Researcher: The binder covers two helical stretches of a VOC domain-containing protein from Gammaproteobacteria, along with a nearby strand and loops. That surface mixes small hydrophobic residues with charged ones.

The target sequence is MIINHISIGTKDVVAAVAFYDAVFETLSIKRSHYIDGIAAAYGDSFEFWIGCPCENSPTNGNGSHVAFNASNTEAVDNFYKVAIENGATCSGKPNLRPEYGEGYYAAYVLDLDGNKIEAVFNQF

The starting nanobody is QVQLVESGGGLVQAGGSLRLSCAASGFTISTHTMYWYRQAPGKEREWVAAIWASGTETEYADSVKGRFTISRDNAKNTVYLQMNSLKPEDTAVYYCYVYARGSYWGQGTQVTVSA

Modelled complex:
Amino acid sequence: MIINHISIGTKDVVAAVAFYDAVFETLSIKRSHYIDGIAAAYGDSFEFWIGCPCENSPTNGNGSHVAFNASNTEAVDNFYKVAIENGATCSGKPNLRPEYGEGYYAAYVLDLDGNKIEAVFNQF
Amino acid sequence: QVQLVESGGGLVQAGGSLRLSCAASGFTISTHTMYWYRQAPGKEREWVAAIWASGTETEYADSVKGRFTISRDNAKNTVYLQMNSLKPEDTAVYYCYVYARGSYWGQGTQVTVSA
């Protein structure tokens, strides 16, 4: 694994934590740390962090995103459904993505701060 | 049109128990994580407990762990907070919270714990 952890920014930690708590449950990803009003971490090894940036307002980068592993296509479908219900913006409905290889099944949303996130089940 | 209405607060002696309810309308709680927060006079609002959509995962602030239990009843669209072994420092207005295409807070219910 070449990535130790990923950290993304939010303008509203309370709202963002509520969003990710709900969304990550669909992928069986647990919140592993919480500093009330400041930051939260998810994953058994604290792989994903959300918090307010120390120095500047958060920004999102066009062309970048974070992809999370899903156990099956049903988890991808549930990720998308729950994300939309919790205020995400659609950036790609659950579907096969043959341009990325046979069996690549994924969905994409923008979180509450416009960060692009993906759930993917890759059968290979 | 999302609305959260807390009830069940009151005056109780230290060591006593109360059960708070949060009735939700305008959305279904079945796919949302639900939260309790509290605010004591002159202090910032602080997180107390969370319950995930499945109802099998919960988390608590250290100050209440082992004494408070959050639960949900999706059929009634309602979240509960069972508060046992109450202490004077638990005195606060208790708020239910959800993010559902926006942050929504209930109006709160007062809990007062006398020594």
């Amino acid at each position: 694994m070449i990535i130790n952890h990923i950290s993304i920014g939010t303008k509203d930690v309370v709202a963002a934590v509520a969003f990710y708590d709900a969304v990550f449950e669909t992928l069986s990803i647990k919140r592993s740390h919480y500093i009330d009003g400041i930051a939260a971490a998810y994953g058994d090894s604290f792989e994903f962090w959300i918090g307010c940036p120390c120095e500047n307002s958060p920004t999102n980068g066009n062309g970048s995103h974070v992809a999370f592993n899903a156990s099956n296509t049903e988890a991808v479908d549930n990720f998308y459904k729950v994300a939309i219900e919790n205020g995400a913006t659609c950036s790609g409905k659950p579907n096969l993505r043959p341009e990325y290889g046979e069996g690549y099944y994924a969905a994409y949303v923008l979180d509450l701060d416009g960060n692009k996130i993906e759930a993917v089940f890759n059968q290979f | 049109q999302v609305q959260l209405v807390e009830s069940g607060g009151g005056l109780v002696q230290a060591g006593g128990s109360l059960r708070l309810s949060c009735a939700a309308s305008g959305f279904t709680i079945s796919t949302h994580t639900m939260y309790w927060y509290r605010q004591a006079p002159g202090k910032e609002r602080e997180w107390v407990a969370a319950i995930w959509a499945s109802g099998t995962e919960t988390e608590y602030a250290d100050s209440v762990k082992g004494r408070f239990t959050i639960s949900r009843d999706n059929a009634k669209n309602t979240v509960y907070l069972q508060m046992n072994s109450l202490k004077p420092e638990d005195t606060a207005v208790y708020y239910c919270y959800v993010y559902a295409r926006g942050s929504y807070w209930g109006q709160g219910t007062q809990v007062t714990v006398s020594a």

How does it sit there?

Modeller: In CDR1, Thr31 hydrogen-bonds to target Glu85, while Thr33 and Tyr35 meet target Asp21. CDR2 gathers around target Glu25, framework Trp47 lies against target Tyr34, and CDR3 covers target Val14 and Ala15. Every structure and binding verdict here is a computed prediction rather than a measurement.

Researcher: Would the binder variant Thr33→Val/Glu59→Asp/Tyr99→His be a stronger or a weaker candidate?

Modeller: Far weaker, the prediction suggests. Originally, Thr33 rests on target Asp21, Glu59 in CDR2 grazes target Arg31, and Tyr99 in CDR3 lies against target Ala15, Asn86 and Leu112. The variant has no reliable placement, so contacts can't explain the loss. The starting design stays.

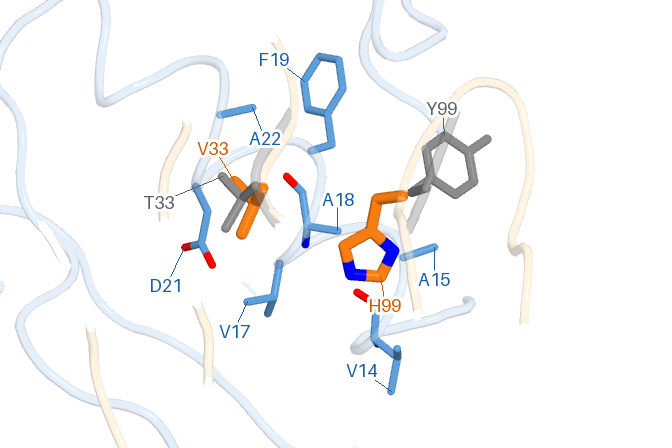
Tyr99→His and Thr33→Val are overlaid on the earlier pose near target Ala15 and Asp21, with old side chains gray, new ones orange and target residues blue. Here and below, any dashes link polar atoms that lie close in one sampled model; the text counts only contacts that most of the models share.

Researcher: Tell me if Tyr99→Leu compromises binding.

Modeller: Yes, predicted binding is compromised. Leucine keeps hydrophobic character but gives up the ring and hydroxyl beside target Ala15, Asn86 and Leu112. It may fit that partly polar patch poorly, though the variant's position is too uncertain to tell.

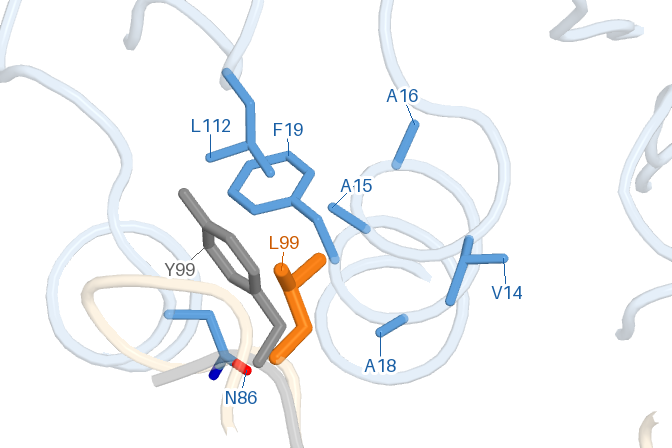
Tyr99→Leu is overlaid on the earlier pose near target Ala15, Asn86 and Leu112.

Researcher: If Thr31→Ile/Thr33→Val/Tyr99→His were made, would you call the result a stronger or weaker binder?

Modeller: Stronger, as modelled. Ile31 trades a hydrogen bond for packing against target Glu85, and Val33 reaches target Ala22 as well as Asp21. His99 still covers target Ala15 and Leu112 and now hydrogen-bonds to the backbone of Asn86, a residue that binder His32 also bonds to. No mutation earns the credit alone, and all three enter the best design so far.

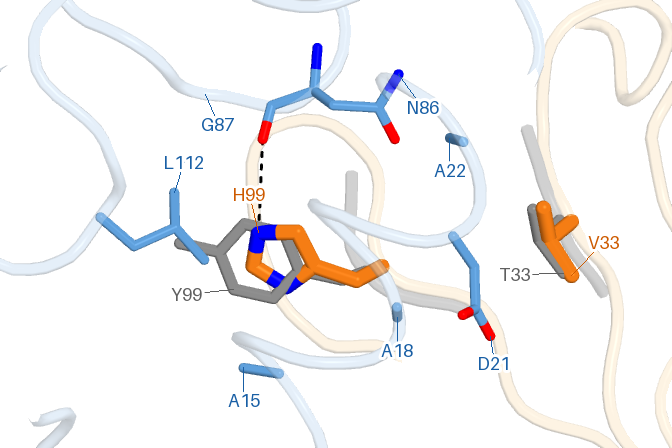
Tyr99→His and Thr33→Val appear with target Ala15, Asp21, Ala22 and Asn86.

Researcher: From there, would Ile31→Gly/Tyr35→Lys give a stronger or a weaker candidate?

Modeller: Much weaker, by prediction. Glycine removes the side chain resting on target Glu85, and lysine replaces a tyrosine that covers target Ala18 and hydrogen-bonds to Asp21. Lysine could in principle pair with that aspartate, but no dependable pose emerges.

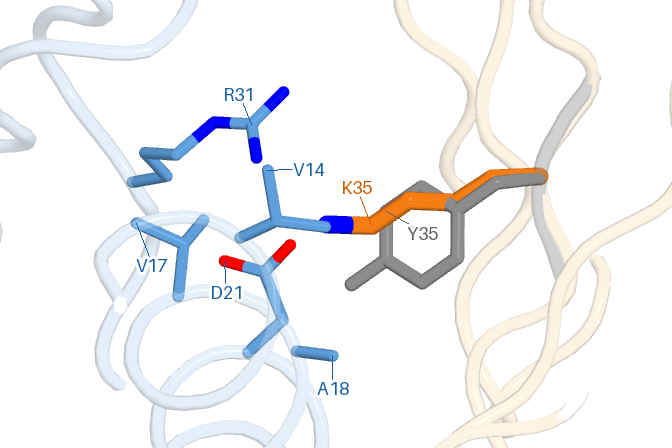
Tyr35→Lys is overlaid on the earlier pose near target Ala18 and Asp21.

Researcher: Tell me whether His99→Phe compromises binding.

Modeller: Yes, severely, in the model. Phenylalanine keeps target Ala15 and Leu112 and adds Ala18, but cannot hydrogen-bond to the Asn86 backbone. Binder His32 also loses its bond to Asn86, while Arg101 swaps packing on target Ile84 for a bond to the Glu85 backbone. I infer that the polar links to Asn86 outweigh extra hydrophobic contact.

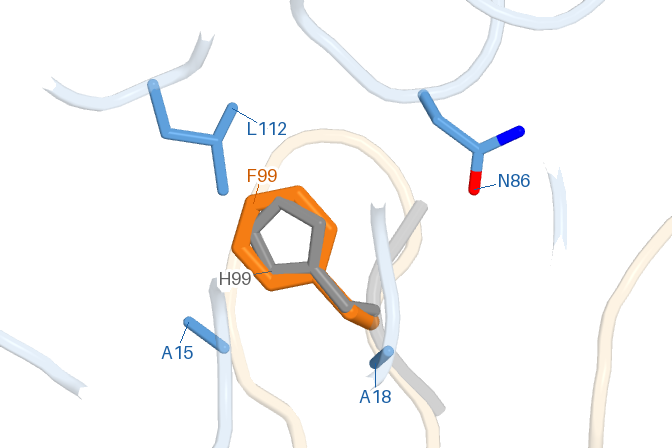
His99→Phe appears with target Ala15, Ala18, Asn86 and Leu112.

Researcher: With Glu57→Ile, would you call the binder stronger or weaker?

Modeller: Stronger, as computed, so Ile57 is carried forward. The contacts don't explain it: this CDR2 position gives up a salt bridge with target Lys30 and merely brushes Glu25, while binder Trp52 loses its packing on target Arg31. Removing a negative charge near Glu25 might help.

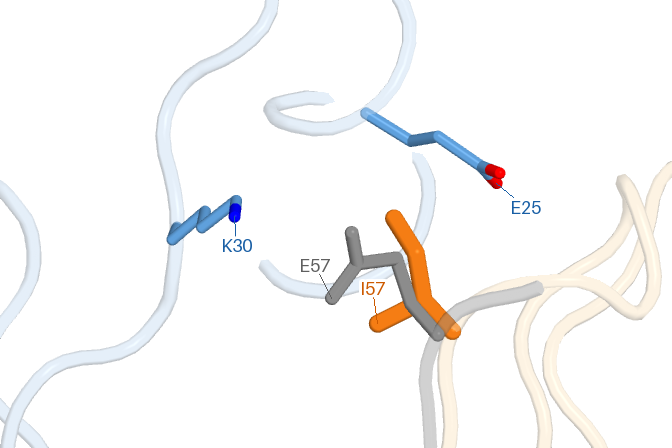
Glu57→Ile appears with target Glu25 and Lys30.

Researcher: Would Val33→Leu/Ser54→Val/Ala100→Leu be a stronger or a weaker candidate?

Modeller: Far weaker, it seems from the prediction. Val33 sits against target Asp21 and Ala22, Ser54 in CDR2 hydrogen-bonds to target Glu25, and Ala100 in CDR3 skims target Glu85 through Gly87. Added bulk or the lost hydroxyl could be responsible, but there is no trustworthy pose to check.

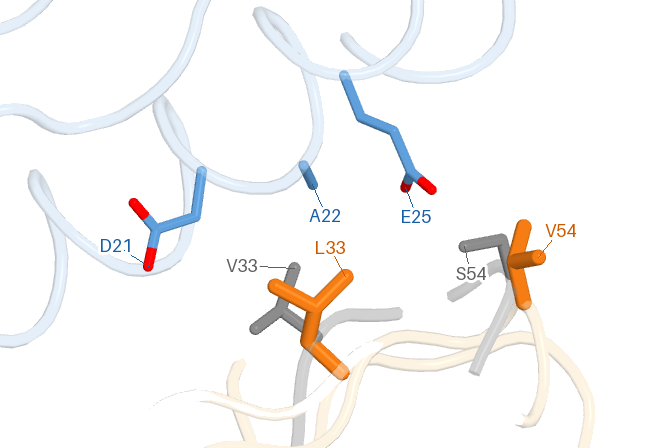
Val33→Leu and Ser54→Val appear with target Asp21, Ala22 and Glu25.

Researcher: Does Tyr35→Arg compromise binding?

Modeller: Yes, predicted binding falls sharply, and the binder has no settled position. Arginine's charge complements target Asp21, but tyrosine probably suits the geometry better, laying a rigid ring over target Ala18 while presenting a hydroxyl to the aspartate.

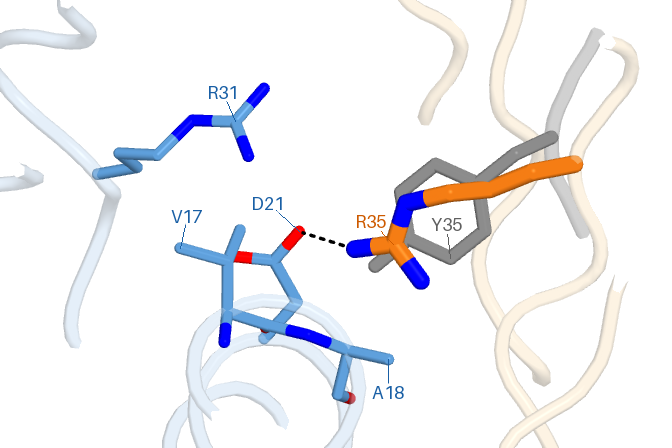
Tyr35→Arg appears with target Ala18, Asp21 and Arg31.

Researcher: If Ile31→Phe/Tyr35→Arg/Arg101→Val were made, would the result be stronger or weaker?

Modeller: Much weaker, as modelled. This round alters the packing on target Glu85, the tyrosine's bond to Asp21, and CDR3 Arg101's glancing contact with target Ile84 through Gly87. No credible pose results. Arg35 is damaging by itself, so we learn little about the other two mutations.

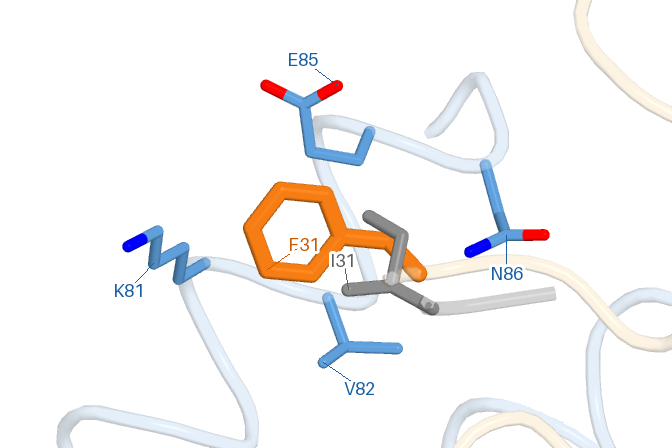
Ile31→Phe appears with target Lys81, Val82, Glu85 and Asn86.

Researcher: Would Tyr35→Ile/Glu59→Pro make a stronger or a weaker candidate?

Modeller: A far weaker one is predicted, with no clear placement. Isoleucine's side chain cannot hydrogen-bond to target Asp21. Glu59 hardly meets target Arg31, but proline there could distort the binder's backbone, so either mutation may contribute.

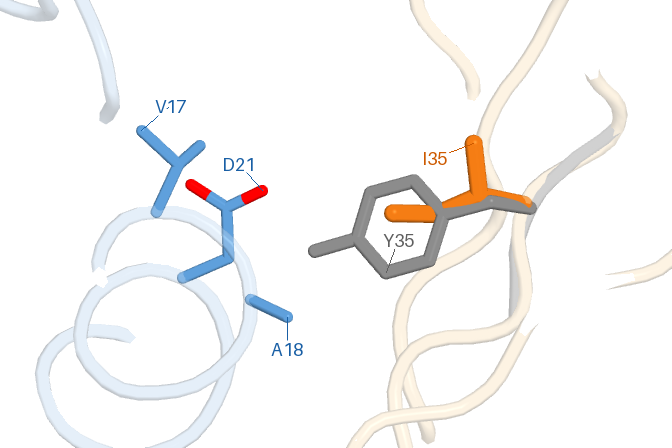
Tyr35→Ile is overlaid on the earlier pose near target Val17, Ala18 and Asp21.

Researcher: Tell me if Val33→Thr/His99→Tyr, restoring two starting residues, compromises binding.

Modeller: Yes, the computed loss is large. Thr33 makes no stable contact where valine meets target Asp21 and Ala22. Tyr99 covers target Ala15 and Leu112 but lacks the Asn86 backbone bond. Binder His32 loses its bond to Asn86, and Ala53 and Ser54 their backbone bonds to target Glu25, although Trp47 gains contact with target Arg31. This suggests Ile31 alone doesn't account for the earlier gain.

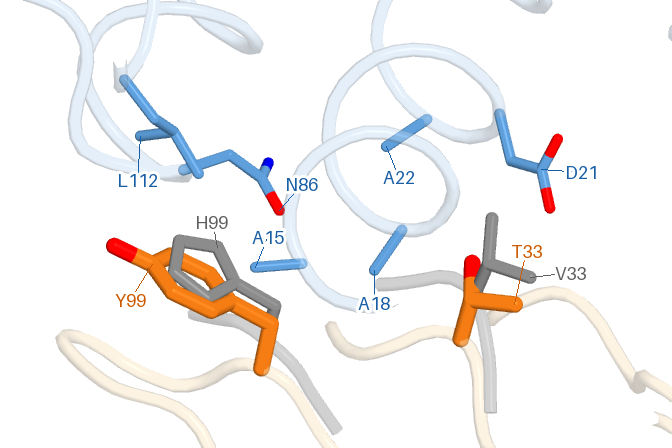
His99→Tyr and Val33→Thr appear with target Ala15, Asp21, Ala22 and Asn86.

Researcher: With Ala100→Asp, would you call the result stronger or weaker?

Modeller: Weaker, by prediction. Alanine skims target Glu85, Asn86 and Gly87, whereas aspartate only grazes Glu85. Binder His32's bond to Asn86 disappears, as do the backbone bonds from Ala53 and Ser54 to target Glu25. Repulsion between Asp100 and Glu85 may shift the binder.

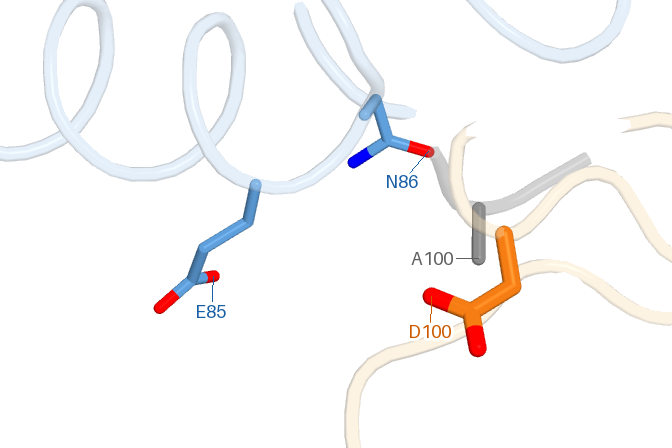
Ala100→Asp appears with target Glu85 and Asn86.

Researcher: Would Trp52→Tyr/Ser54→Gly, both in CDR2, be a stronger or a weaker candidate?

Modeller: Far weaker, the model suggests. Tyr52 still lies against target Asp21 and Glu25 but lacks tryptophan's hydrogen bond to the Asp21 backbone. Gly54 loses serine's bonds to Glu25. Binder Ala53 and His32 also lose their bonds to target Glu25 and Asn86, respectively. The two mutations' effects can't be separated.

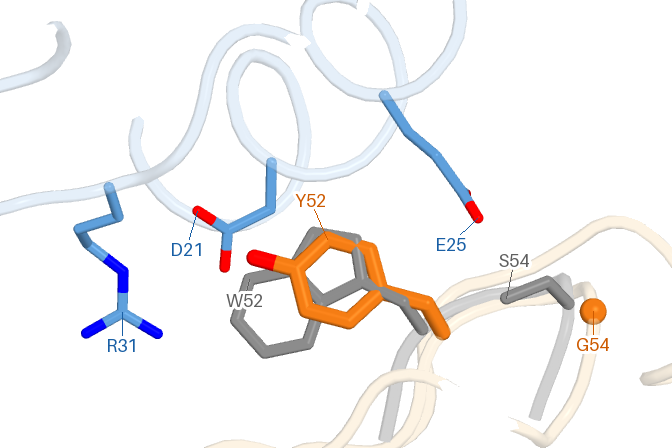
Trp52→Tyr and Ser54→Gly appear with target Asp21, Glu25 and Arg31.

Researcher: Tell me if Tyr35→Phe compromises binding.

Modeller: Yes, expected binding drops steeply. The ring still rests on target Ala18, but the hydrogen bond to Asp21 is gone. Since only a hydroxyl is removed, this is good reason to infer that the bond matters, perhaps because a covered carboxylate needs a polar partner in place of water.

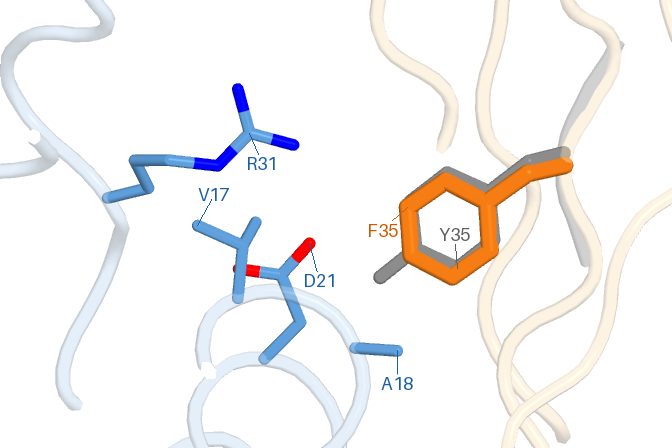
Tyr35→Phe appears with target Val17, Ala18 and Asp21.

Researcher: If Glu59→Asp were made alone, would the binder be stronger or weaker?

Modeller: Stronger, as predicted, and Asp59 joins the best design so far. Where glutamate only brushes target Arg31, aspartate forms a salt bridge, and binder Trp52 regains its packing on that arginine. The shorter side chain seems to place the charge better. That may depend on context, since the same mutation is part of the unfavorable first round.

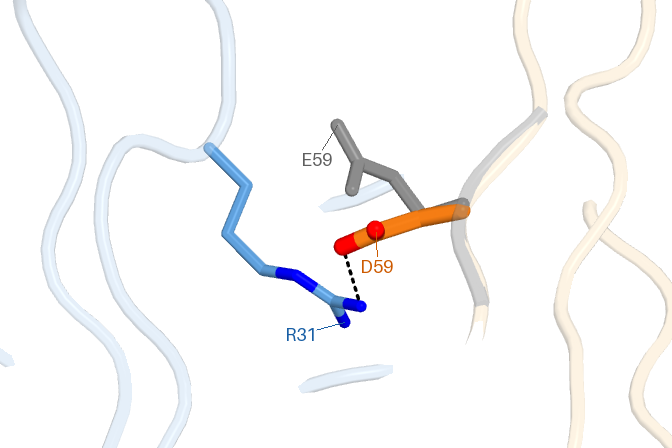
Glu59→Asp appears with target Arg31.

Researcher: Would Ile31→Leu/Arg101→Lys be a stronger or a weaker candidate?

Modeller: Stronger, it seems from the model, and both are kept. Leu31 retains target Glu85, reaches Lys81 and bonds through its own backbone to Asn86. Binder His32 gains packing on Glu85 and Asn86. Lys101 simply rests against Glu85, giving up the salt bridge there and the bond to target Ile84's backbone that arginine makes by this stage. A closer CDR1 fit may outweigh those losses, but neither mutation is isolated.

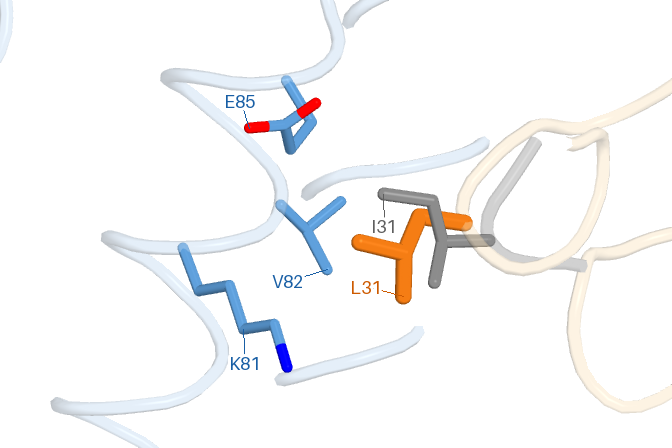
Ile31→Leu appears with target Lys81, Val82 and Glu85.

Researcher: Does Tyr35→Ile/Ile57→Val compromise binding?

Modeller: Yes, predicted binding is weaker. Ile35 scarcely reaches target Ala18 and loses the bond to Asp21, while Val57 grazes target Glu25 just as isoleucine does. Binder Trp47 gains packing on target Asp36, apparently too little to compensate. Losing the tyrosine is the likelier cause, and neither mutation is kept.

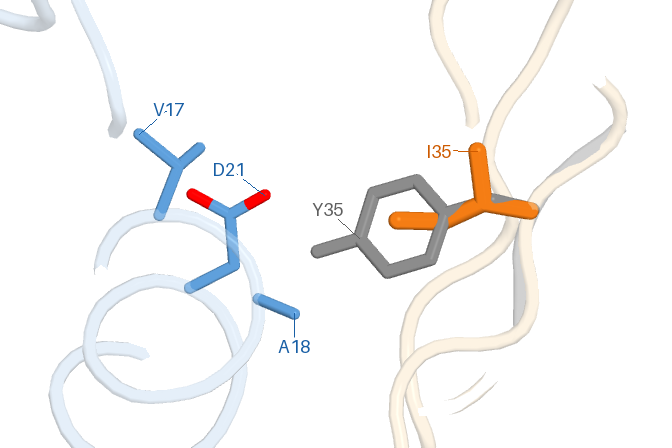
Tyr35→Ile appears with target Val17, Ala18 and Asp21.

Researcher: Which design is best overall?

Modeller: The one carrying Thr31→Leu/Thr33→Val/Glu57→Ile/Glu59→Asp/Tyr99→His/Arg101→Lys. It is predicted to bind far better than the start, with a confidently modelled interface.

Its sequence is QVQLVESGGGLVQAGGSLRLSCAASGFTISLHVMYWYRQAPGKEREWVAAIWASGTITDYADSVKGRFTISRDNAKNTVYLQMNSLKPEDTAVYYCYVHAKGSYWGQGTQVTVSA

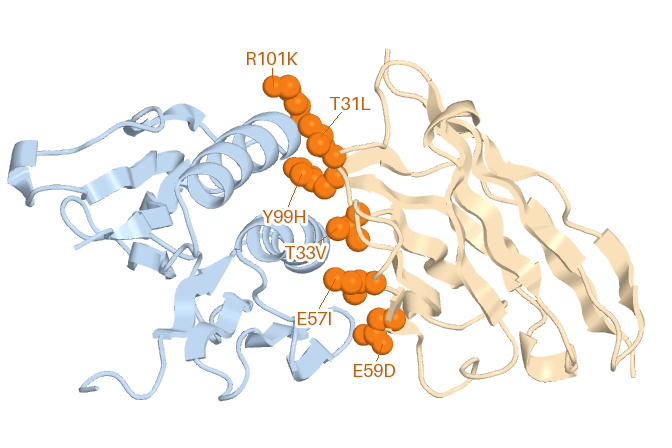
The whole final complex shows the target in pale blue and the binder in pale orange, with side chains that differ from the start as orange spheres.

Researcher: What does this target want from a binder?

Modeller: The predictions favor well-placed hydrogen bonds surrounded by close packing. Around target Asp21 and Glu25, that means binder Tyr35 with its hydroxyl, together with Trp52, Ser54 and the Ala53 backbone. At target Asn86, it means binder His32 and a small polar ring, His99. Binder Trp47 and Tyr97, never varied here, supply aromatic packing on target Tyr34 and Val14.

They also favor aliphatic side chains at binder positions 31 and 33, leucine and valine, though those and Lys101 are supported only in combination. Position 57 does better with isoleucine than glutamate, and in that setting the short acid Asp59 pairs with target Arg31.

They disfavor replacing Tyr35, even with a positive charge, putting phenylalanine or leucine at 99, placing aspartate at 100 beside target Glu85, and stripping hydrogen-bonding groups from positions 52 and 54 together.